Substitutions in an antibody Fv modelled against a DUF6922 domain protein

The target is a DUF6922 domain-containing protein from a Rikenellaceae bacterium: MQNKNDINLFSDYLFWDVRKGSIDLDTNESYVIQRVLEFGQINDWNQLVSRYGLERIVRVAQKLRTLDPKALSFISCISSTPKITFRCFTSKPSVQTL

The starting Fv has these heavy (HC) and light (LC) variable domains: VH: QVQLQQSGPELVRPGASVKMSCKASGYDFTQYFMHWVKQRPGQALEWIGMILPLKVKATLNQKFRGKATLNVDKSSNTAYMQLSSLTSEDSAVYYCARLKNGTDYWGQGTTLTVSS VL: DIQMTQSPASLSASVGETVTITCRASENIGLSLTWYQQKQGKSPQLLVYNADILAEGVPSRFSGSGSGTQFSLKINSLQPEDFGGYFCQHRGDKSVTFGGGTKLEVK

Co-folded model of the target and the binder:
């Protein structure tokens, strides 16, 4: 069912930590994209693609410091974008040892 | 009406494990994170982690990795937390909570006493 | 990780007085600050969320303020039922952080 604004089209549980009305889909895009990639349902993914487009989602996801391995595999696969191009992949903890 | 009913108090020996429960009612259990919080006597609250029952997907505070394991049983609307390798530092009251901006529900707490 | 520093740790006051409890975040958290009351032996009760929004059923003598790194909970005209524990909380991306707490005792 359609809500008054775009943030209400996403599953409520994604934004448990903040006031939903304070989320700006443009300035908070990294927050929204990461939550949907990690915890979203298929409908949340469809809403994410509708709002941002796959290209923008990928550019934002590539800059995330952390991203769950399954979420990374999903976005890498569906966009045909190599995992090595993602910041979270190249900075994983096993690389920090001397 | 949302309610979180936690299991009764536990008295256990060091080195053992314990599993405590949090039964939810009055809402769609699968559609909200369930949080777990520790409080030692006279001390601040510590967040242990959260689990999304829909996906059976947990996020733990790094401090509790290897100590706590979170799980759910969707058919009984119950969240579980297991604590392993118990020490006296694990003696505390443990709360489950459904935390959402502006609308929080807390269980009554489960007291764990680890004594030799 | 964001740290929450709450002060004072303990506070004595009389019924009818006004008290203020503060919470400082180690980095800018905007308005993402929650206040709880906790009576001894009881689970926490939500007082204020989003820094300054009173939870349903909370008396208007409670108020929250602040943004960024500095936050306050003010209790006007203390009532006997207001004595107990208070703590702030910040909810981050994948973590929840609590302040150290304040015990409000009758003088």
């Amino acid at each position: 069912m359609q809500n008054k604004n775009d943030i209400n089209l996403f599953s409520d549980y994604l934004f448990w930590d903040v006031r939903k009305g304070s989320i700006d889909l443009d300035t908070n895009e990294s927050y929204v994209i990461q939550r949907v990639l990690e915890f979203g349902q298929i409908n949340d993914w469809n809403q994410l693609v509708s709002r941002y487009g796959l290209e923008r989602i990928v550019r934002v996801a590539q800059k995330l410091r952390t991203l769950d391995p399954k979420a990374l595999s999903f976005i890498s696969c569906i966009s045909s974008t190599p995992k090595i191009t993602f910041r979270c992949f190249t900075s994983k903890p096993s690389v920090q040892t001397l | 009406q949302v309610q979180l009913q936690q299991s009764g108090p536990e008295l256990v020996r060091p080195g053992a494990s314990v599993k405590m429960s949090c039964k939810a009612s009055g809402y769609d259990f699968t559609q909200y994170f369930m949080h777990w919080v520790k409080q030692r006597p006279g001390q601040a609250l510590e967040w242990i982690g959260m689990i999304l029952p829909l996906k059976v997907k947990a996020t733990l505070n790094q401090k509790f990795r290897g100590k706590a394991t979170l799980n759910v049983d969707k058919s009984s609307n119950t969240a579980y937390m297991q604590l392993s390798s118990l020490t006296s530092e694990d003696s505390a009251v443990y709360y489950c909570a459904r935390l959402k901006n502006g609308t929080d529900y807390w269980g009554q707490g489960t007291t764990l006493t680890v004594s030799s | 990780d964001i740290q929450m520093t709450q002060s004072p740790a303990s506070l004595s006051a009389s019924v009818g007085e006004t008290v203020t409890i503060t919470c400082r975040a180690s980095e800018n958290i905007g308005l993402s600050l929650t206040w709880y009351q906790q009576k001894q032996g009881k689970s926490p009760q939500l007082l204020v969320y989003n820094a300054d929004i009173l939870a349903e059923g909370v008396p208007s003598r409670f108020s929250g303020s602040g943004s960024g790194t500095q936050f306050s909970l003010k209790i006007n005209s203390l009532q006997p039922e207001d004595f107990g524990g208070y703590f702030c909380q910040h909810r981050g991306d994948k973590s929840v952080t609590f302040g150290g707490g304040t015990k409000l005792e009758v003088k």

The site on the target includes helical residues Asp12, Tyr13, Ser22, Arg35, Glu38 and Phe39, along with loop residues Trp16 to Arg19, Gly40, Gln41 and Asp68. Numbering is sequential along each chain, with no antibody scheme applied. All structures and effects described here come from computation, not from experiment. Each variant is built on and compared with the reference, meaning the best design up to that point.

With HC Leu54Val, in CDR-H2, predicted binding is stronger. Leucine lies against target Tyr13 and Gln41, while valine keeps only Gln41. Meanwhile HC Gln31 gains a hydrogen bond to target Gln41, and LC Lys94 meets target Phe39. The shorter side chain may let its neighbours settle more favorably. This variant becomes the reference.

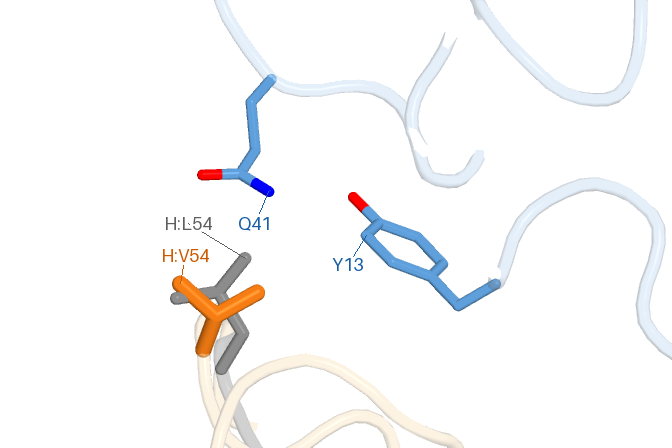
HC Leu54Val beside target Tyr13 and Gln41, with the old side chain gray, the new one orange and target residues blue. Throughout, dashed lines are the polar contacts of just the one model drawn; only those that persist from model to model count as bonds in the text.

For LC Asn50Trp, in CDR-L2, the predicted effect is positive. Asparagine reaches only target Arg19, whereas tryptophan covers Val18, Arg19 and Ser22. HC Asn101 also gains a hydrogen bond to the target Val18 backbone, though LC Lys94 leaves target Phe39. A broad aromatic ring suits both valine and the long arginine side chain, which probably explains the gain. Trp50 joins Val54 in the reference.

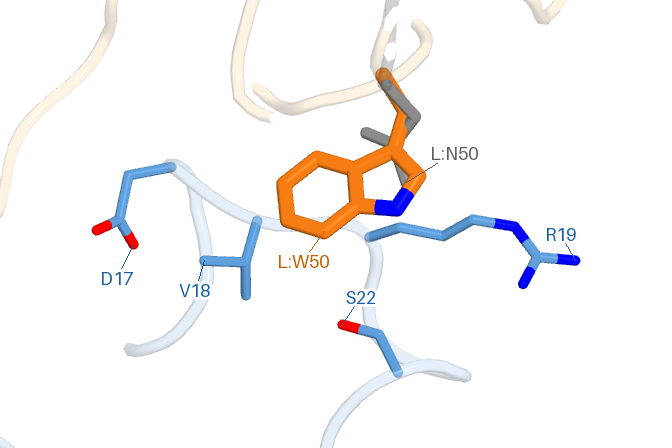
LC Asn50Trp with target Asp17, Val18, Arg19 and Ser22.

LC Leu31Asp, in CDR-L1, is predicted to be harmful. Leucine has no consistent target contact, and aspartate forms a salt bridge with target Arg19. However, HC Asn101 loses its backbone hydrogen bond with target Trp16 and its hold on Val18. The new charge pair apparently fails to repay that disturbance, and Leu31 stays.

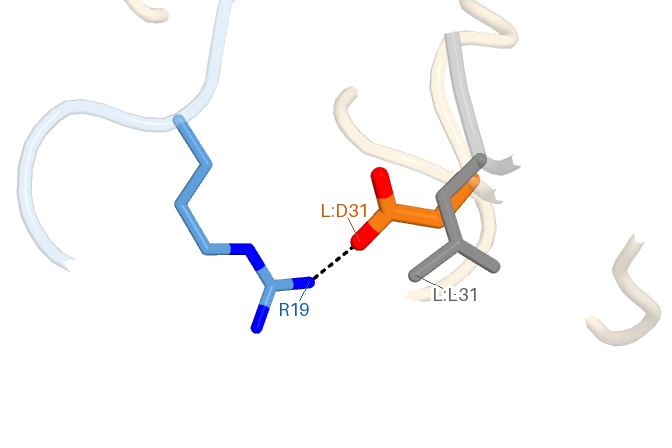
LC Leu31Asp with target Arg19.

HC Phe33Leu, in CDR-H1, leaves predicted binding about the same. Phenylalanine rests against target Tyr13, Trp16 and Phe39, but leucine reaches only Trp16. HC His35 loses target Trp16, HC Lys100 loses target Asp12, and HC Lys57 trades its hydrogen bond to target Glu38 for packing. New hydrogen bonds from the backbones of LC Gly92 and Asp93 to target Trp16 may compensate. The reference keeps Phe33.

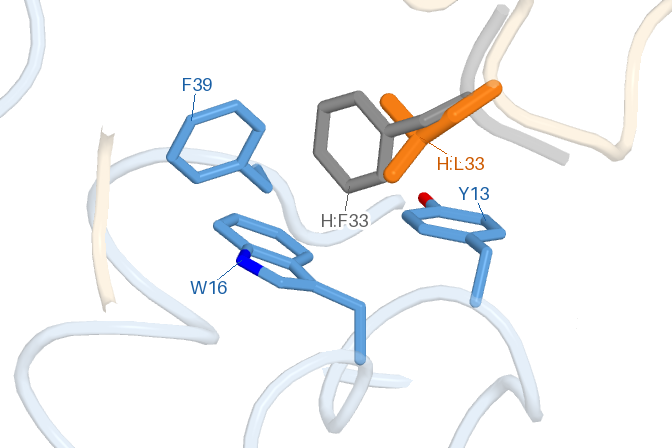
HC Phe33Leu with target Tyr13, Trp16 and Phe39.

Predicted binding is much weaker with HC Asn101Gly, in CDR-H3. Asparagine lies along target Val18 and Arg19, hydrogen bonds to the Val18 backbone, and pairs backbone to backbone with Trp16. Glycine merely grazes Trp16. Although glycine can make backbone hydrogen bonds, losing the side chain and adding flexibility probably loosens the loop. HC Lys100 picks up contact with target Trp16, but that is not enough, and Asn101 is retained.

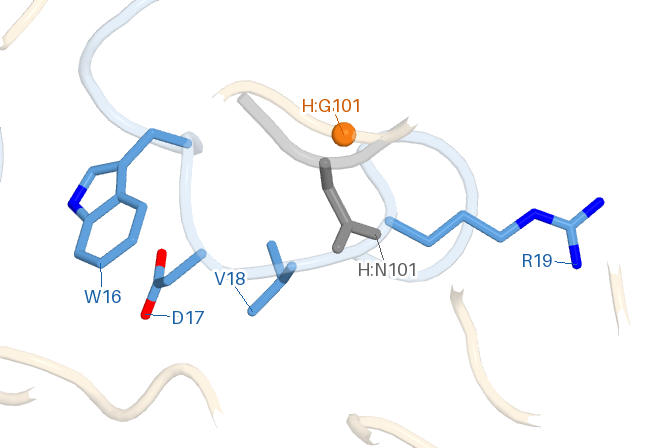
HC Asn101Gly with target Trp16, Asp17, Val18 and Arg19.

HC Leu52Lys, in CDR-H2, has a strongly negative predicted effect. Leucine sits against target Tyr13 and Phe39. The lysine variant yields no reliable model of the complex, so its contacts are unknown. A plausible cause is the cost of burying a charge where a hydrophobic side chain meets these rings. Leu52 remains.

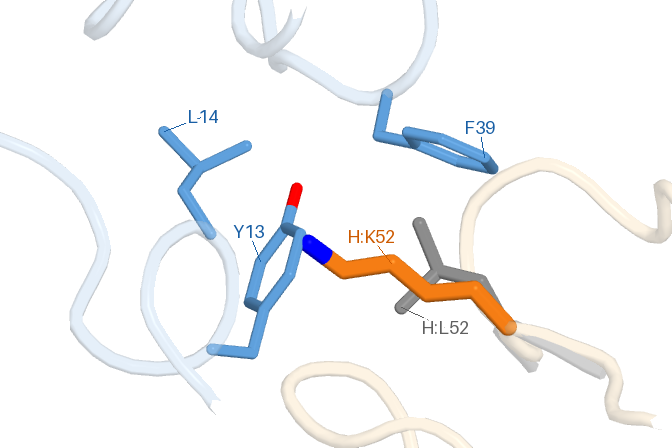
HC Leu52Lys laid onto the reference pose, with target Tyr13, Leu14 and Phe39.

LC Ile53Leu, in CDR-L2, is predicted to be harmless. Both isomers lean on target Arg19, so the branching of the side chain seems to matter little here. With nothing gained, the reference is unchanged.

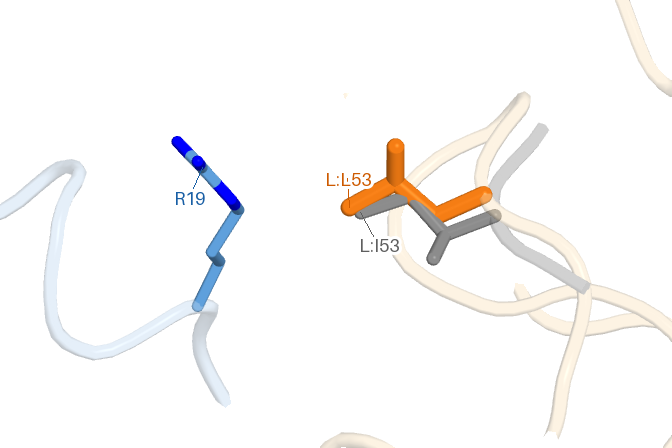
LC Ile53Leu with target Arg19.

For HC Thr59Asp, in CDR-H2, the predicted effect is neutral. Either residue only brushes target Phe39. HC Lys57 gains packing against target Glu38, while LC Lys94 loses its salt bridge to target Asp68. The position looks peripheral enough to tolerate a charge, and Thr59 is kept.

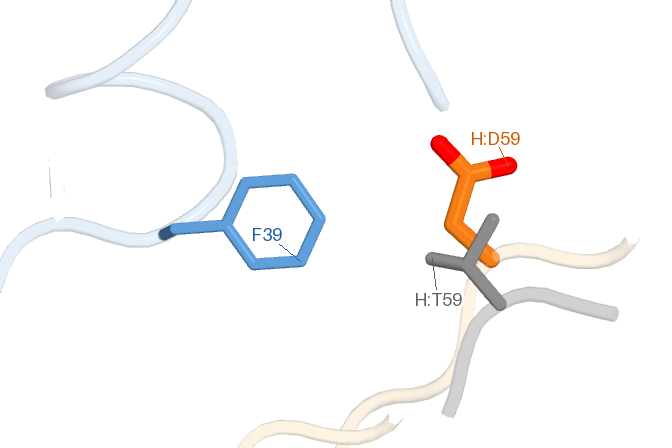
HC Thr59Asp with target Phe39.

With LC Arg91Ser, in CDR-L3, predicted binding hardly changes. Arginine lies against target Trp16 and Asp17, while serine scarcely reaches Asp17. The surroundings shift as they do with HC Phe33Leu, including the new hydrogen bonds from the LC Gly92 and Asp93 backbones to target Trp16. These may offset the lost packing. Arg91 stays in the reference.

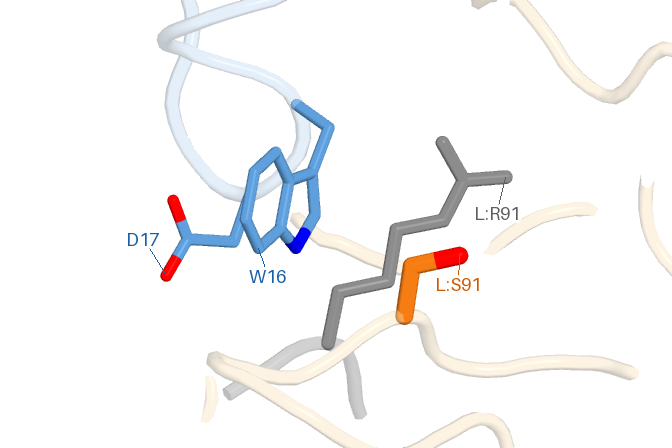
LC Arg91Ser with target Trp16 and Asp17.

LC Val96Arg, also in CDR-L3, is predicted to be very harmful. Both side chains contact target Trp16, but arginine brings a positive charge close to target Arg35. LC Trp50 also loses target Ser22, while HC Asn101 gains a hydrogen bond to the target Asp17 backbone. Repulsion, perhaps with crowding beside the tryptophan, is the likely cause. Val96 is retained.

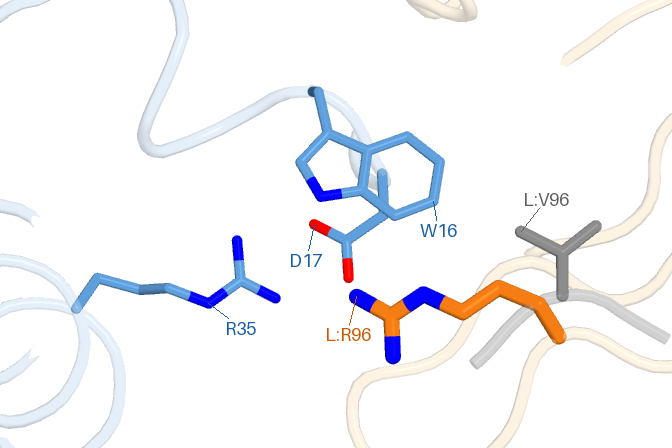
LC Val96Arg with target Trp16, Asp17 and Arg35.

HC Phe33Met makes predicted binding much weaker. Methionine keeps target Trp16 and Phe39 but misses Tyr13. LC Ser32, Gly92 and Asp93 gain hydrogen bonds to the target, while HC His35 loses target Trp16, and HC Lys57 and Asn101 lose their hydrogen bonds to target Glu38 and Trp16, respectively. Missing Tyr13 cannot be the whole explanation, since leucine misses it too. The broken Asn101 bond, which survives with leucine, may contribute. Phe33 stays.

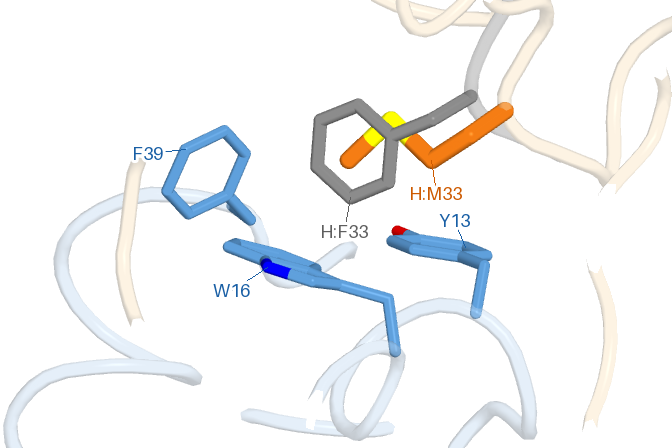
HC Phe33Met with target Tyr13, Trp16 and Phe39.

The predicted effect of HC Gln31Arg, in CDR-H1, is negative. Glutamine hydrogen bonds to target Gln41, whereas arginine only skims Tyr13 and Gln41. The longer, charged side chain seems to give up a well-matched amide pairing without finding a replacement. The reference keeps Gln31.

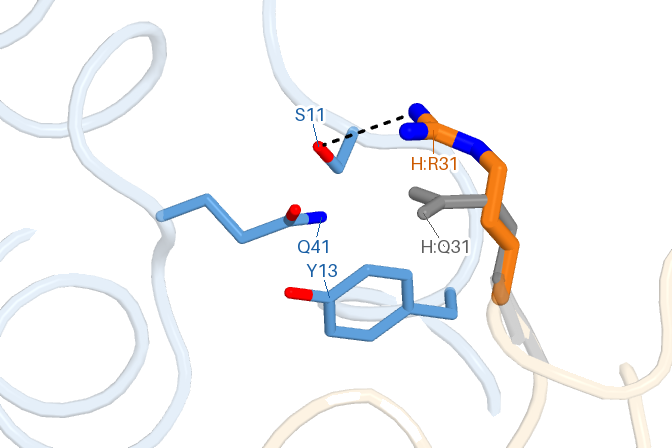
HC Gln31Arg with target Ser11, Tyr13 and Gln41.

For HC Lys55Asn, in CDR-H2, predicted binding is far weaker. Lysine lies across target Phe39 and hydrogen bonds to the Gly40 backbone. Asparagine is left with a glancing contact to Phe39, probably because it is too short to do either job. Lys55 remains.

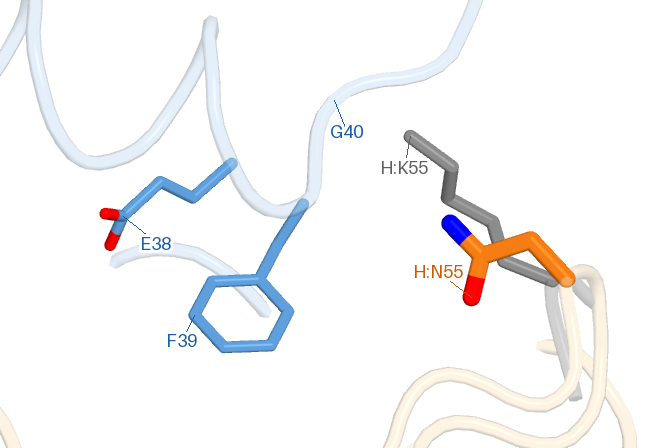
HC Lys55Asn with target Glu38, Phe39 and Gly40.

HC Tyr32Phe, in CDR-H1, is predicted to be harmless. Tyrosine has only marginal contact with target Asp12 and Tyr13, and phenylalanine with Tyr13 alone. The hydroxyl appears to add little, and the reference is unchanged.

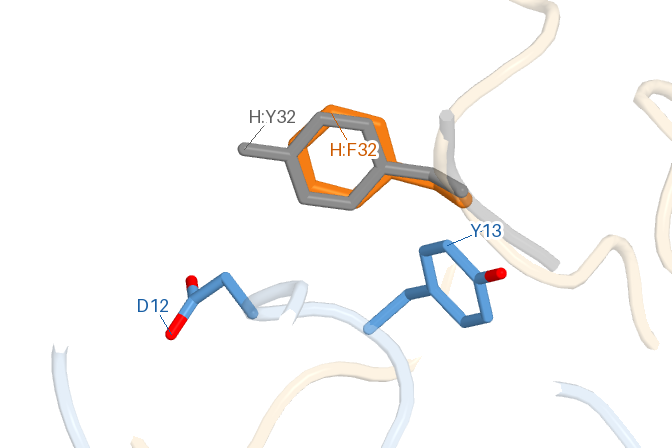
HC Tyr32Phe with target Asp12 and Tyr13.

HC Lys100Gln, in CDR-H3, is predicted to be helpful. Lysine contacts target Asp12 and forms a salt bridge with it. Glutamine instead hydrogen bonds to the Asp12 backbone and rests against target Trp16. Salt bridges near solvent often contribute little, so a neutral amide that also covers the tryptophan may be the better trade. This variant becomes the reference.

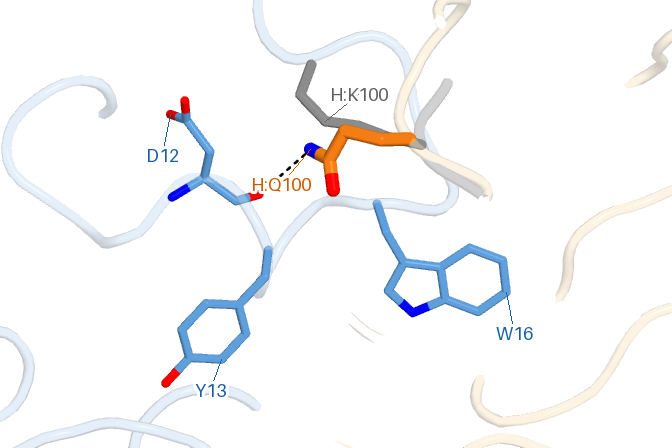
HC Lys100Gln with target Asp12, Tyr13 and Trp16.

With HC Phe33Leu, now on the Gln100 reference, predicted binding is much weaker. Leucine again keeps only target Trp16, and HC His35 and Lys57 suffer the same losses as before, despite new hydrogen bonds from LC Ser32, Gly92 and Asp93. This time HC Gln100 also loses its contact with target Trp16. The benefit of glutamine may therefore depend on Phe33, and a substitution tolerated in one background need not be tolerated in another. Phe33 is kept.

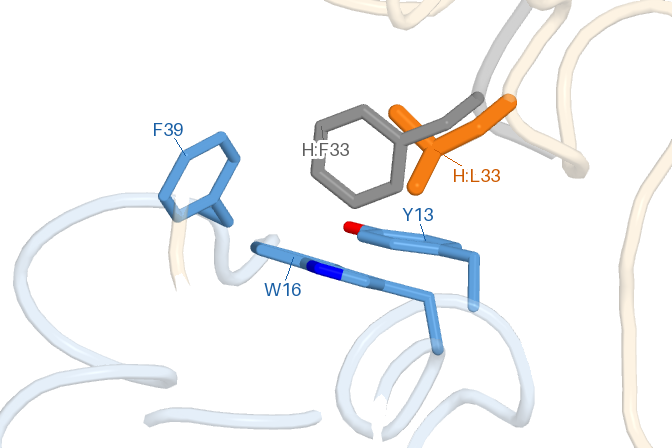
HC Phe33Leu in the Gln100 background, with target Tyr13, Trp16 and Phe39.

The best design overall is HC Leu54Val + LC Asn50Trp + HC Lys100Gln. Its modelled interface is confident, and its predicted binding is much stronger than that of the starting Fv.

Its sequences are: VH: QVQLQQSGPELVRPGASVKMSCKASGYDFTQYFMHWVKQRPGQALEWIGMILPVKVKATLNQKFRGKATLNVDKSSNTAYMQLSSLTSEDSAVYYCARLQNGTDYWGQGTTLTVSS VL: DIQMTQSPASLSASVGETVTITCRASENIGLSLTWYQQKQGKSPQLLVYWADILAEGVPSRFSGSGSGTQFSLKINSLQPEDFGGYFCQHRGDKSVTFGGGTKLEVK

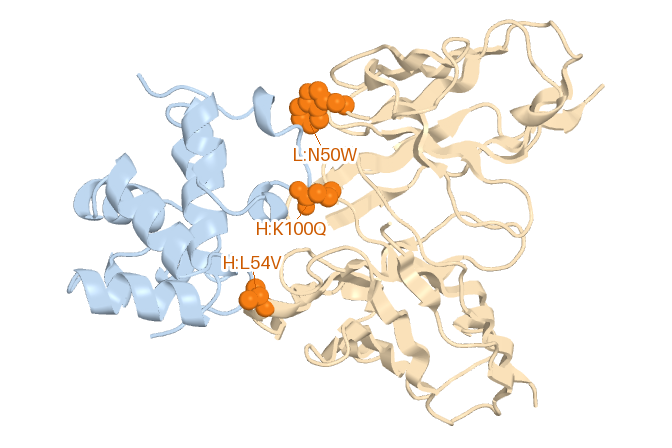
The whole final complex, with the target pale blue, the Fv pale orange and the side chains that differ from the start as orange spheres.

The predictions favor a binder that surrounds target Trp16, Tyr13 and Phe39 with well-fitted, mostly nonpolar side chains. HC Phe33 touches all three and is the safest choice at its position. HC Leu52 covers Tyr13 and Phe39, while HC His35, HC Met50 and a small hydrophobic residue at LC 96 line Trp16. A large aromatic at LC 50 suits target Val18, Arg19 and Ser22, and valine is preferred to leucine at HC 54, beside target Gln41.

Around this core, the models favor polar side chains with the right reach: glutamine at HC 31 for target Gln41, lysine at HC 55 for the target Gly40 backbone, glutamine at HC 100 for the target Asp12 backbone, and asparagine at HC 101, whose backbone pairs with that of target Trp16. HC Lys57 and LC Lys94 meet the acidic patch of target Glu38 and Asp68, and LC Asp93 pairs with target Arg35, though none of these three is tested by substitution. HC 32, HC 59, LC 53 and LC 91 each tolerate the one change tried.

The predictions argue against positive charge at HC 52 or LC 96, arginine at HC 31, and shortening HC 55 or HC 101. They also discourage adding a salt bridge, as at LC 31, when it comes at the expense of existing backbone hydrogen bonds to the target.